Mutating a minibinder against a Streptomyces DsbA family protein

The target is a DsbA family protein from Streptomyces, possibly a single domain of it. The site is a mostly helical surface that mixes acidic and hydrophobic side chains.

Target sequence: MSDSTTARPVVLDVWCELQCPDCRSSLDDLRALRERYGDRLELRLRHFPLEKHAYAFAAAQAAEEAAEQGQGWPYTEAVLAHVGRLGREGEAFLVETARELGLDAEEFDTALIDGRHILIVDADQAEGKAIGVTGTPTYVVGGERLDGGKSQEGLRARVEEIVDRLLAEQSSGAA

Starting minibinder, 64 residues: RDREKMRRGMELWVEYFREKVGAGDPELEAFIRDYEAEVESAAASEANAIMYAFYKAFKERFLQ

Predicted structure:
């Protein structure tokens, strides 16, 4: 891996909700992107809970608490891997998943009761709507919005194309 | 325990509502009384959904 300590990572915003089967389907691509680019790519979870999913809003708050405890993506991936359990078991599944990952489950349980993350999840959803997000997952990178909600064919390749271009621009420098 | 967590969350949201509109507004204070009654009668498993529902109603009624 080249040392690029002066370069900022390319940010990939992933508009997602944790009760969405299509977001579950994107996990292999997100892992591949993370493996390919390492610290040169930052995956940023952006909350877009769909109203039709009873626990999507609670799960978004759970993911935000996990991020605050330093394990946002591992938690998000663990919940999505068992998306059917979320629908059946609700918040109990969210707390159990946190415990299994070694997170502070007491603080996690508190965060799911006291509503501390409601504002940030609502703000993400409002921003997503404002920029044209209508479904999940939706990727935003390099100013491009890429809709993965119905088909993810070619989506990772397009993301890689954009990321490679942005990184190449950094490497050539505007010297 | 769970009641303490619910009450703490309830109080933080009341503070938020008052900050946004101004304490003492009669319509807001009636809204807050309804909110507090709903949270106080709820199970812990219902608290987050109640807070979100009231936040949505708050936005619609007070933040247009």
């Amino acid at each position: 891996m080249s040392d690029s300590t002066t370069a900022r990572p390319v940010v990939l915003d992933v508009w997602c909700e944790l009760q969405c089967p299509d977001c579950r389907s994107s996990l292999d691509d997100l892992r591949a992107l993370r493996e390919r680019y390492g610290d040169r790519l930052e995956l940023r979870l952006r909350h877009f809970p769909l109203e039709k999913h009873a626990y999507a809003f609670a799960a978004a708050q759970a993911a935000e608490e996990a991020a605050e405890q330093g394990q946002g993506w591992p938690y998000t991936e663990a919940v999505l891997a068992h998306v059917g359990r979320l629908g059946r078991e609700g918040e109990a599944f969210l707390v159990e998943t946190a415990r299994e990952l070694g997170l502070d489950a007491e603080e996690f349980d508190t965060a799911l009761i006291d509503g501390r993350h409601i504002l940030i999840v609502d703000a993400d959803q409002a921003e997503g709507k404002a920029i044209g997000v209508t479904g999940t997952p939706t990727y935003v990178v390099g100013g491009e919005r890429l809709d993965g909600g119905k088909s993810q064919e070619g989506l990772r390749a397009r993301v890689e194309e954009i990321v490679d271009r942005l990184l190449a621009e950094q490497s050539s420098g505007a010297a | 325990r769970d009641r303490e967590k619910m009450r703490r969350g309830m109080e933080l949201w009341v503070e938020y509502f008052r900050e946004k509109v101004g304490a003492g507004d009669p319509e807001l204070e009636a809204f807050i009384r309804d909110y507090e009654a709903e949270v106080e009668s709820a199970a812990a498993s219902e608290a987050n959904a109640i807070m979100y529902a009231f936040y949505k109603a708050f936005k619609e009624r007070f933040l247009q």

All structures and binding effects here are model predictions, and experiments might show something different.

At the start, binder helix 1 places Lys5 against target Glu106 and Asp109, Met6 against Ile113, and Trp13 and Tyr16 on the patch formed by Ile118 and Leu119. Binder helix 3 reaches target Gln61 with Asn48, Phe57 with Tyr52, and Asp122 with Tyr55 and Lys59. Each variant adds binder mutations to the baseline, the best design so far, and they are carried forward only if it ranks higher.

1. With p.Asp2Val, computed binding is about unchanged. Valine removes a negative charge from helix 1 near target Asp109 but forms no lasting contact, so relieving that repulsion alone appears to do little.

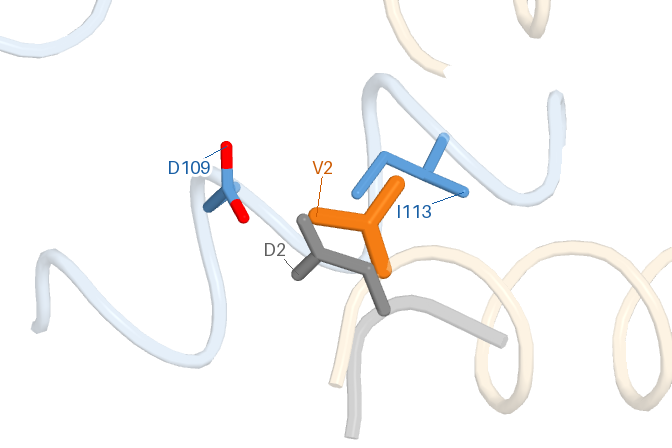
Binder p.Asp2Val beside target Asp109 and Ile113, with the old side chain in gray, the new one in orange and target residues in blue. Throughout, dashed lines are the polar contacts of just the one model drawn; a bond that most other predictions lack is treated as absent in the text.

2. The pair p.Gly9His and p.Ala44Val ranks far lower. Binder Gly9 in helix 1 and Ala44 in helix 3 only graze target Asp114 and Ile113, respectively. Larger side chains may not fit there, but the variant cannot be placed confidently on the target, so the cause is uncertain.

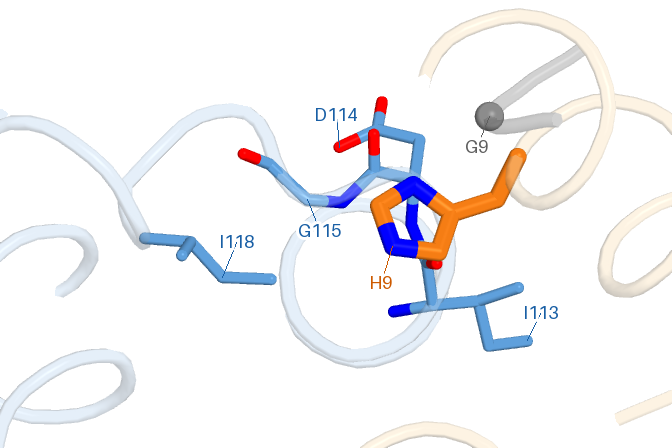
Binder p.Gly9His with target Ile113, Asp114, Gly115 and Ile118.

3. Combining p.Asp2Arg and p.Leu12Met comes out ahead in the prediction, and both enter the baseline. Binder Arg2 turns the repulsion with target Asp109 into a salt bridge and lies against Ile113. Binder Met12 reaches target Asp114, where leucine had no steady contact, and binder Lys5 gains a hydrogen bond to target Thr110. The charge reversal is a plausible cause, though either mutation could contribute.

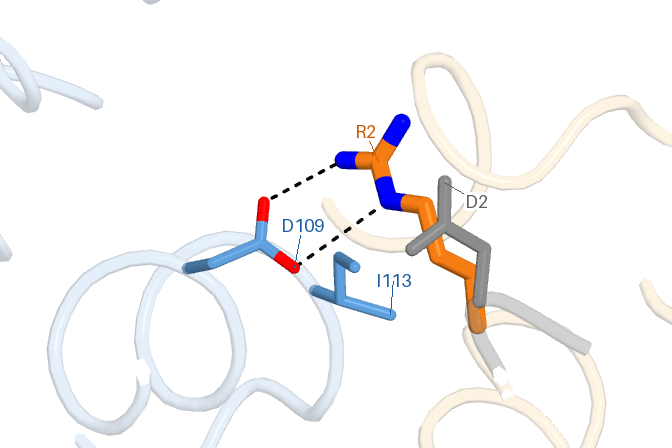
Binder p.Asp2Arg with target Asp109 and Ile113.

4. Together, p.Lys5Arg, p.Trp13Phe and p.Tyr55His are predicted to be very damaging. Binder Arg5 keeps the salt bridge to target Asp109 but loses Glu106 and Ile113. Among the smaller rings, Phe13 still covers target Ile118 and Leu119, while His55 gives up Ile118. Binder Met6 and Met51 lose contacts too, suggesting that conservative changes can add up to a looser interface.

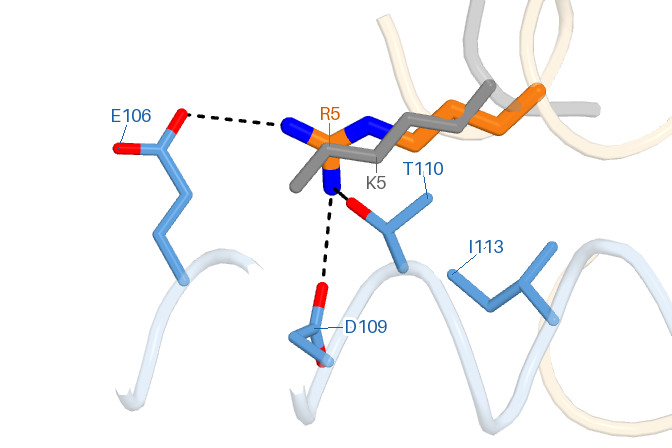
Binder p.Lys5Arg with target Glu106, Asp109, Thr110 and Ile113.

5. With p.Lys5Met and p.Tyr16Val, computed binding goes down sharply. Methionine preserves the packing on target Thr110 and Ile113 but lacks the charged tip that bonded to Glu106, Asp109 and Thr110. The short valine no longer reaches target Leu119. Either loss could matter.

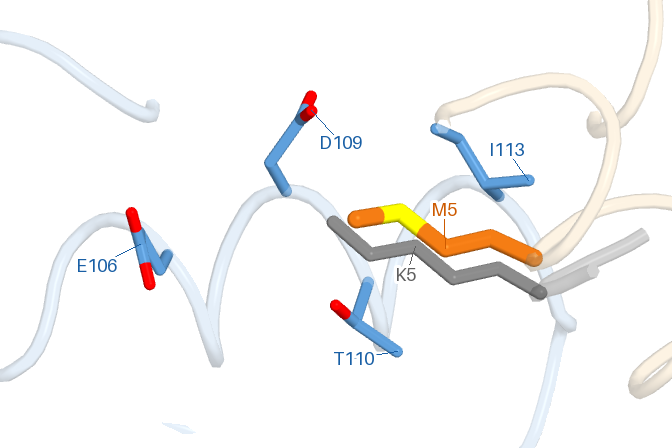
Binder p.Lys5Met with target Glu106, Asp109, Thr110 and Ile113.

6. On its own, p.Ala47Gly ranks lower. Both residues merely brush target Ile113, and binder Trp13 even gains a hydrogen bond to the backbone of target Asp114, so the contacts do not explain the result. Glycine's flexibility may destabilize helix 3.

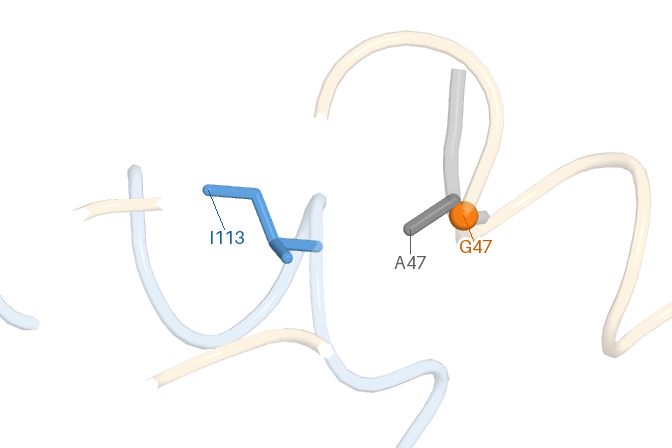
Binder p.Ala47Gly with target Ile113.

7. The variant carrying p.Met12Ser, p.Tyr52Val and p.Tyr55Arg comes out far behind in the prediction. Binder Ser12 loses target Asp114, while Val52 still meets target Phe57 and Ile118. Binder Arg55 forms a salt bridge with target Asp122 but abandons the tyrosine's packing on Ile118 and Leu119. The new charge pair apparently cannot offset the combined losses.

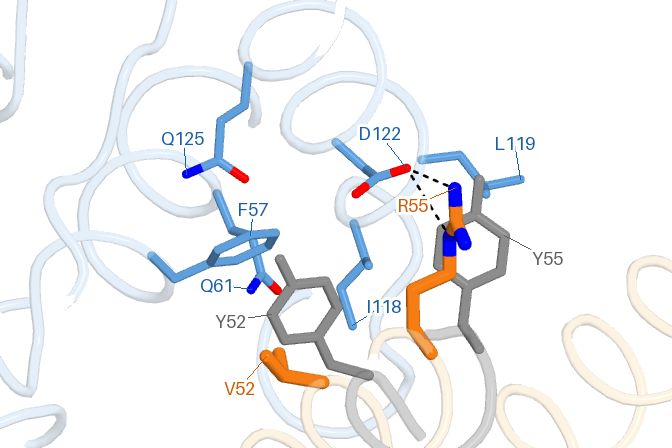
Binder p.Tyr55Arg and p.Tyr52Val with target Phe57, Ile118, Leu119 and Asp122.

8. Applied together, p.Lys5Arg, p.Met12Tyr and p.Tyr55Arg rank far lower. They alter binder residues that hold the target's acidic groups and its Ile118 and Leu119 patch. No reliable arrangement of the complex emerges, so there are no new contacts to interpret.

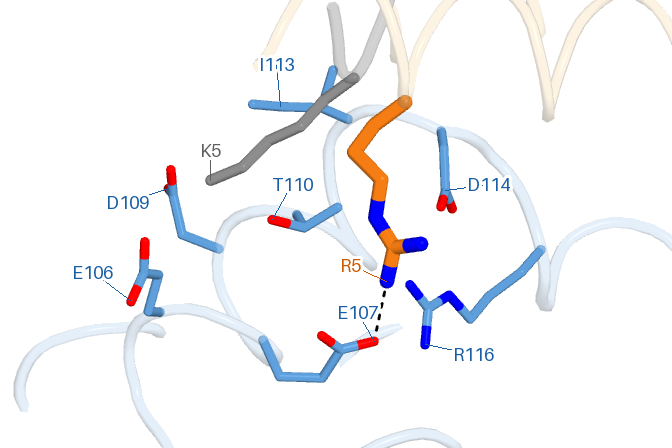
Binder p.Lys5Arg with target Glu106, Asp109, Thr110 and Ile113.

9. The combination of p.Arg2Ile and p.Tyr52Met is predicted to be damaging. Binder Ile2 cannot pair with target Asp109 and only skims Ile113, whereas Met52 retains the contacts with target Phe57 and Ile118. The missing salt bridge is a likely factor, although it is not isolated.

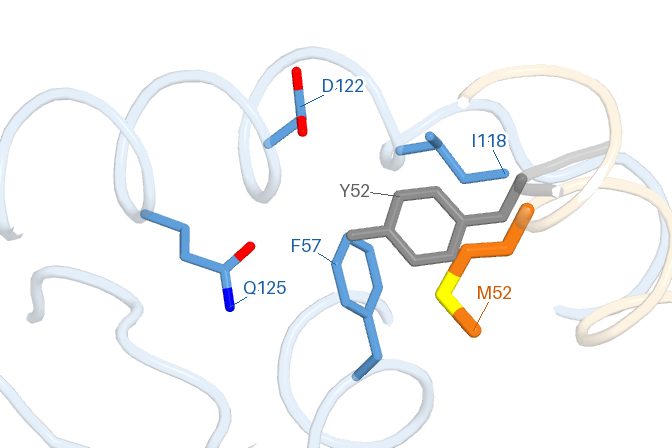
Binder p.Tyr52Met with target Phe57, Ile118, Asp122 and Gln125.

10. With p.Arg2Gly and p.Tyr52Phe, computed binding goes down. The salt bridge to target Asp109 disappears again, and binder Phe52 holds target Phe57 but not Ile118. A new salt bridge from binder Lys56 to target Asp122 seems insufficient to compensate.

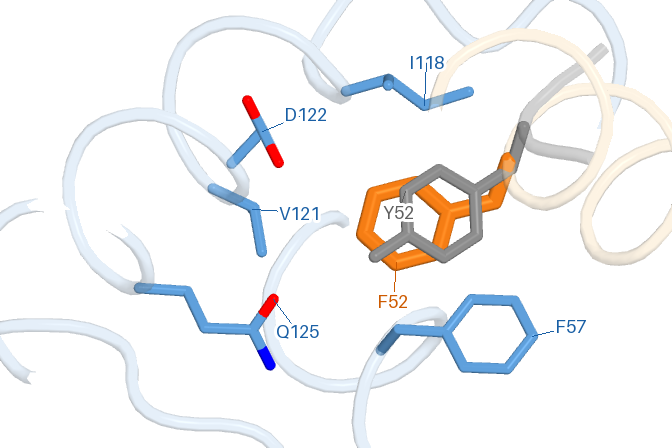
Binder p.Tyr52Phe with target Phe57, Ile118 and Asp122.

11. Introducing p.Lys5Phe, p.Trp13Tyr and p.Asn48Ile puts the variant far behind in the prediction. Binder Phe5 forfeits the salt bridges to target Glu106 and Asp109, and Ile48 cannot reproduce asparagine's hydrogen bonds to target Gln61 and the Leu112 backbone. Binder Tyr13 stays on target Ile118 and Leu119 and bonds to the Gly115 backbone. Leaving polar target groups without partners probably contributes to the drop.

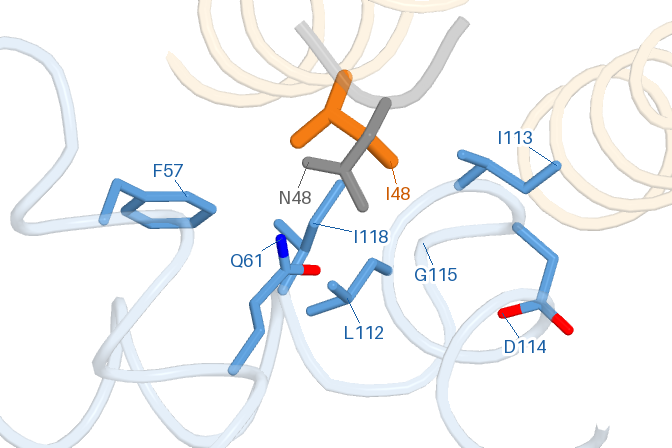
Binder p.Asn48Ile with target Gln61, Leu112 and Ile113.

12. The set p.Arg1Ser, p.Arg8Ala and p.Lys56Phe is predicted to be advantageous and joins the baseline. Binder positions 1 and 8 have no stable target contact before or after. In helix 3, Phe56 rests on target Phe57 and Asp122, where the baseline's lysine had no steady partner. Binder Ala47 and Met51 also settle onto target Ile113, and Trp13 bonds to the target's Asp114 backbone. The added ring offers a reasonable explanation, but removing the arginines may help too.

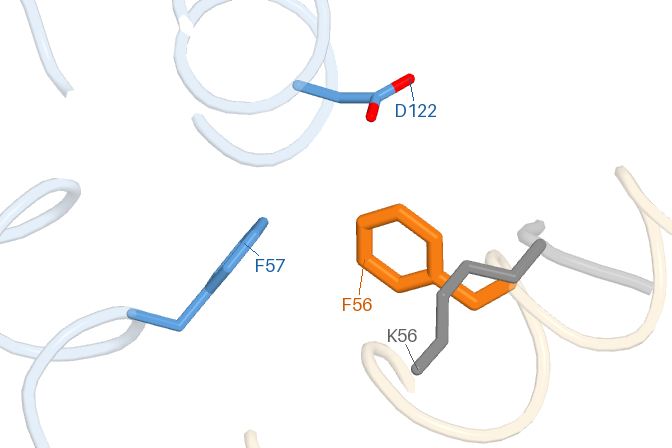
Binder p.Lys56Phe with target Phe57 and Asp122.

13. A variant with p.Asn48Ser, p.Tyr55Phe and p.Phe56Val ranks lower. Binder Ser48 still bonds to target Gln61 but misses the Leu112 backbone. Binder Phe55 keeps its packing but lacks the hydroxyl that bonded to target Asp122, and Val56 falls short of target Phe57 and Asp122. Each mutation removes something, and their shares cannot be separated.

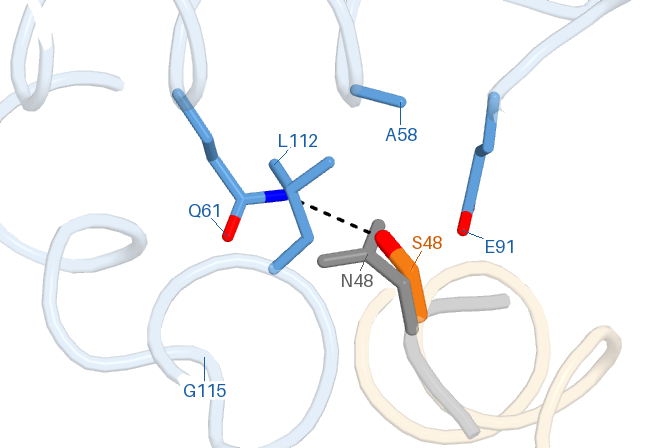
Binder p.Asn48Ser with target Gln61 and Leu112.

14. When p.Ala47Gly is made on the current baseline, computed binding goes down again. Here the alanine methyl group sits against target Ile113. Glycine leaves only a glancing contact, and binder Met51 also leaves Ile113, so lost packing may add to a cost in helix stability.

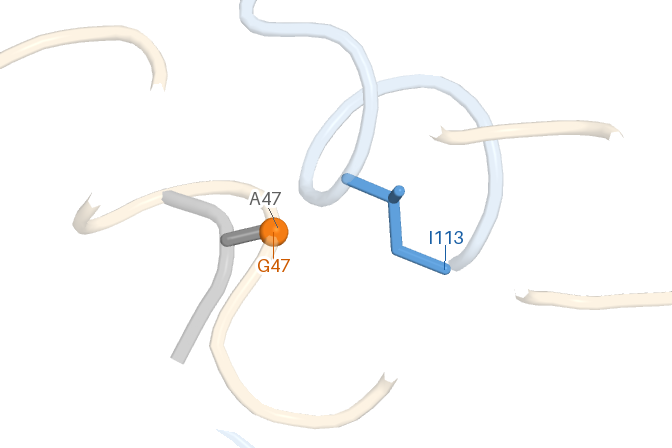
Binder p.Ala47Gly with target Ile113.

15. The single mutation p.Tyr52Ala ranks higher and is carried into the baseline. Alanine still touches target Phe57, while binder Met51 shifts from target Ile113 and Asp114 to Ile118. With binder Phe56 now also on target Phe57, a small residue at 52 may let helix 3 seat more comfortably. Earlier replacements here came with other mutations and without Phe56, so they did not test this idea.

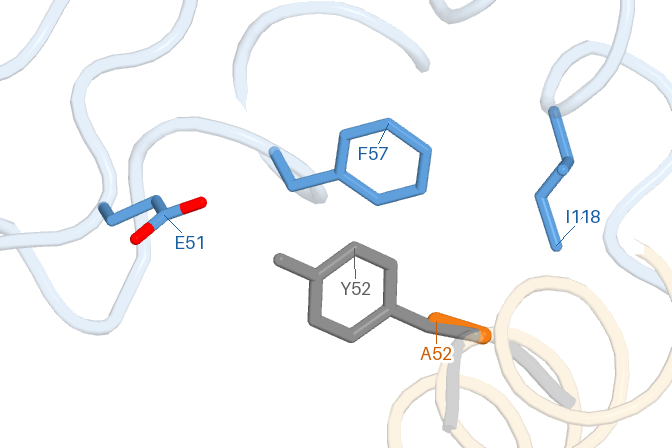
Binder p.Tyr52Ala with target Glu51, Phe57 and Ile118.

16. Together, p.Met10Lys, p.Ala47Gly and p.Ala53Ser come out behind in the prediction. Binder positions 10 and 53 make no steady target contact in either form, and Gly47 again weakens the packing on target Ile113. This agrees with the results for that glycine alone, though the other mutations may affect the binder's fold.

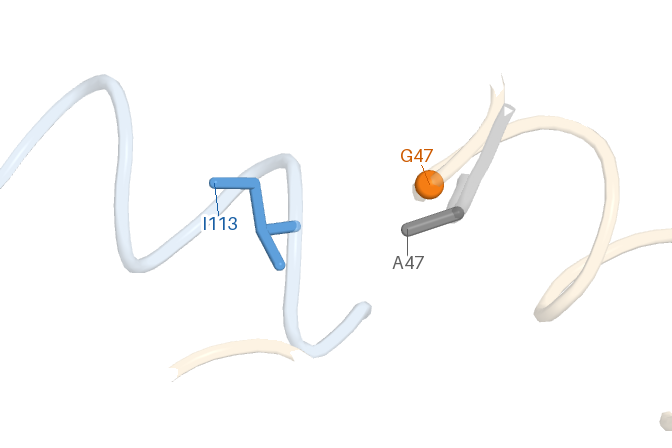
Binder p.Ala47Gly with target Ile113.

17. The mutation p.Met6Phe is predicted to be tolerated, ranking about level with the baseline, and is not kept. The ring only brushes target Ile113 where methionine lay against it, and binder Lys5 loses its salt bridge to target Asp109. These losses leave the unchanged ranking unexplained.

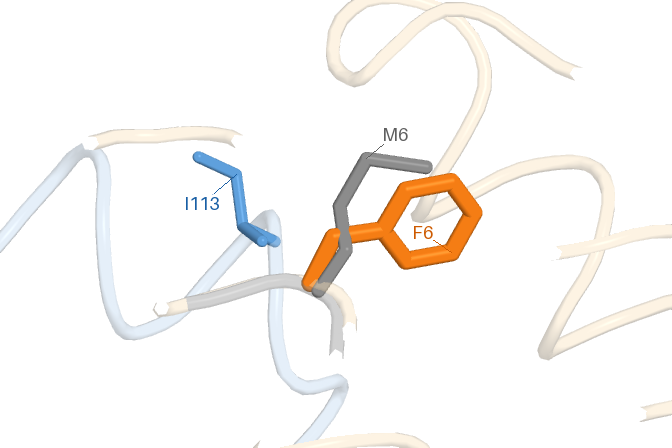
Binder p.Met6Phe with target Ile113.

The best design overall is variant 15, which carries p.Arg1Ser, p.Asp2Arg, p.Arg8Ala, p.Leu12Met, p.Tyr52Ala and p.Lys56Phe. It ranks far higher than the starting design, and its interface is predicted with confidence.

Final sequence: SRREKMRAGMEMWVEYFREKVGAGDPELEAFIRDYEAEVESAAASEANAIMAAFYFAFKERFLQ

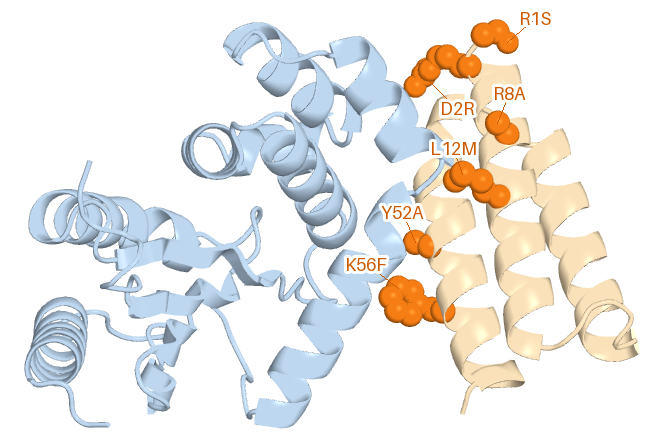
The whole final complex, with the target in pale blue, the binder in pale orange and side chains that differ from the start as orange spheres.

Against this target, the predictions favor positive charges early in binder helix 1, with Arg2 facing target Asp109 and Lys5 bridging Glu106 and Asp109. They favor nonpolar cover for target Ile113 from binder Met6 and Ala47, and large side chains on the Ile118 and Leu119 patch from binder Trp13, Tyr16, Met51 and Tyr55. The preferred polar partners are binder Asn48 for target Gln61 and the Leu112 backbone, and binder Tyr55 and Lys59 for target Asp122. At target Phe57, they favor an aromatic residue at binder position 56 alongside a small one at 52.

The clearest thing to avoid in the predictions is glycine at binder position 47. On the weaker evidence of combined mutations, they also disfavor enlarging binder positions 9 and 44 together, removing the charge at 2, replacing Lys5 or Asn48, and trading away the aromatic side chains at 13, 16, 55 and 56.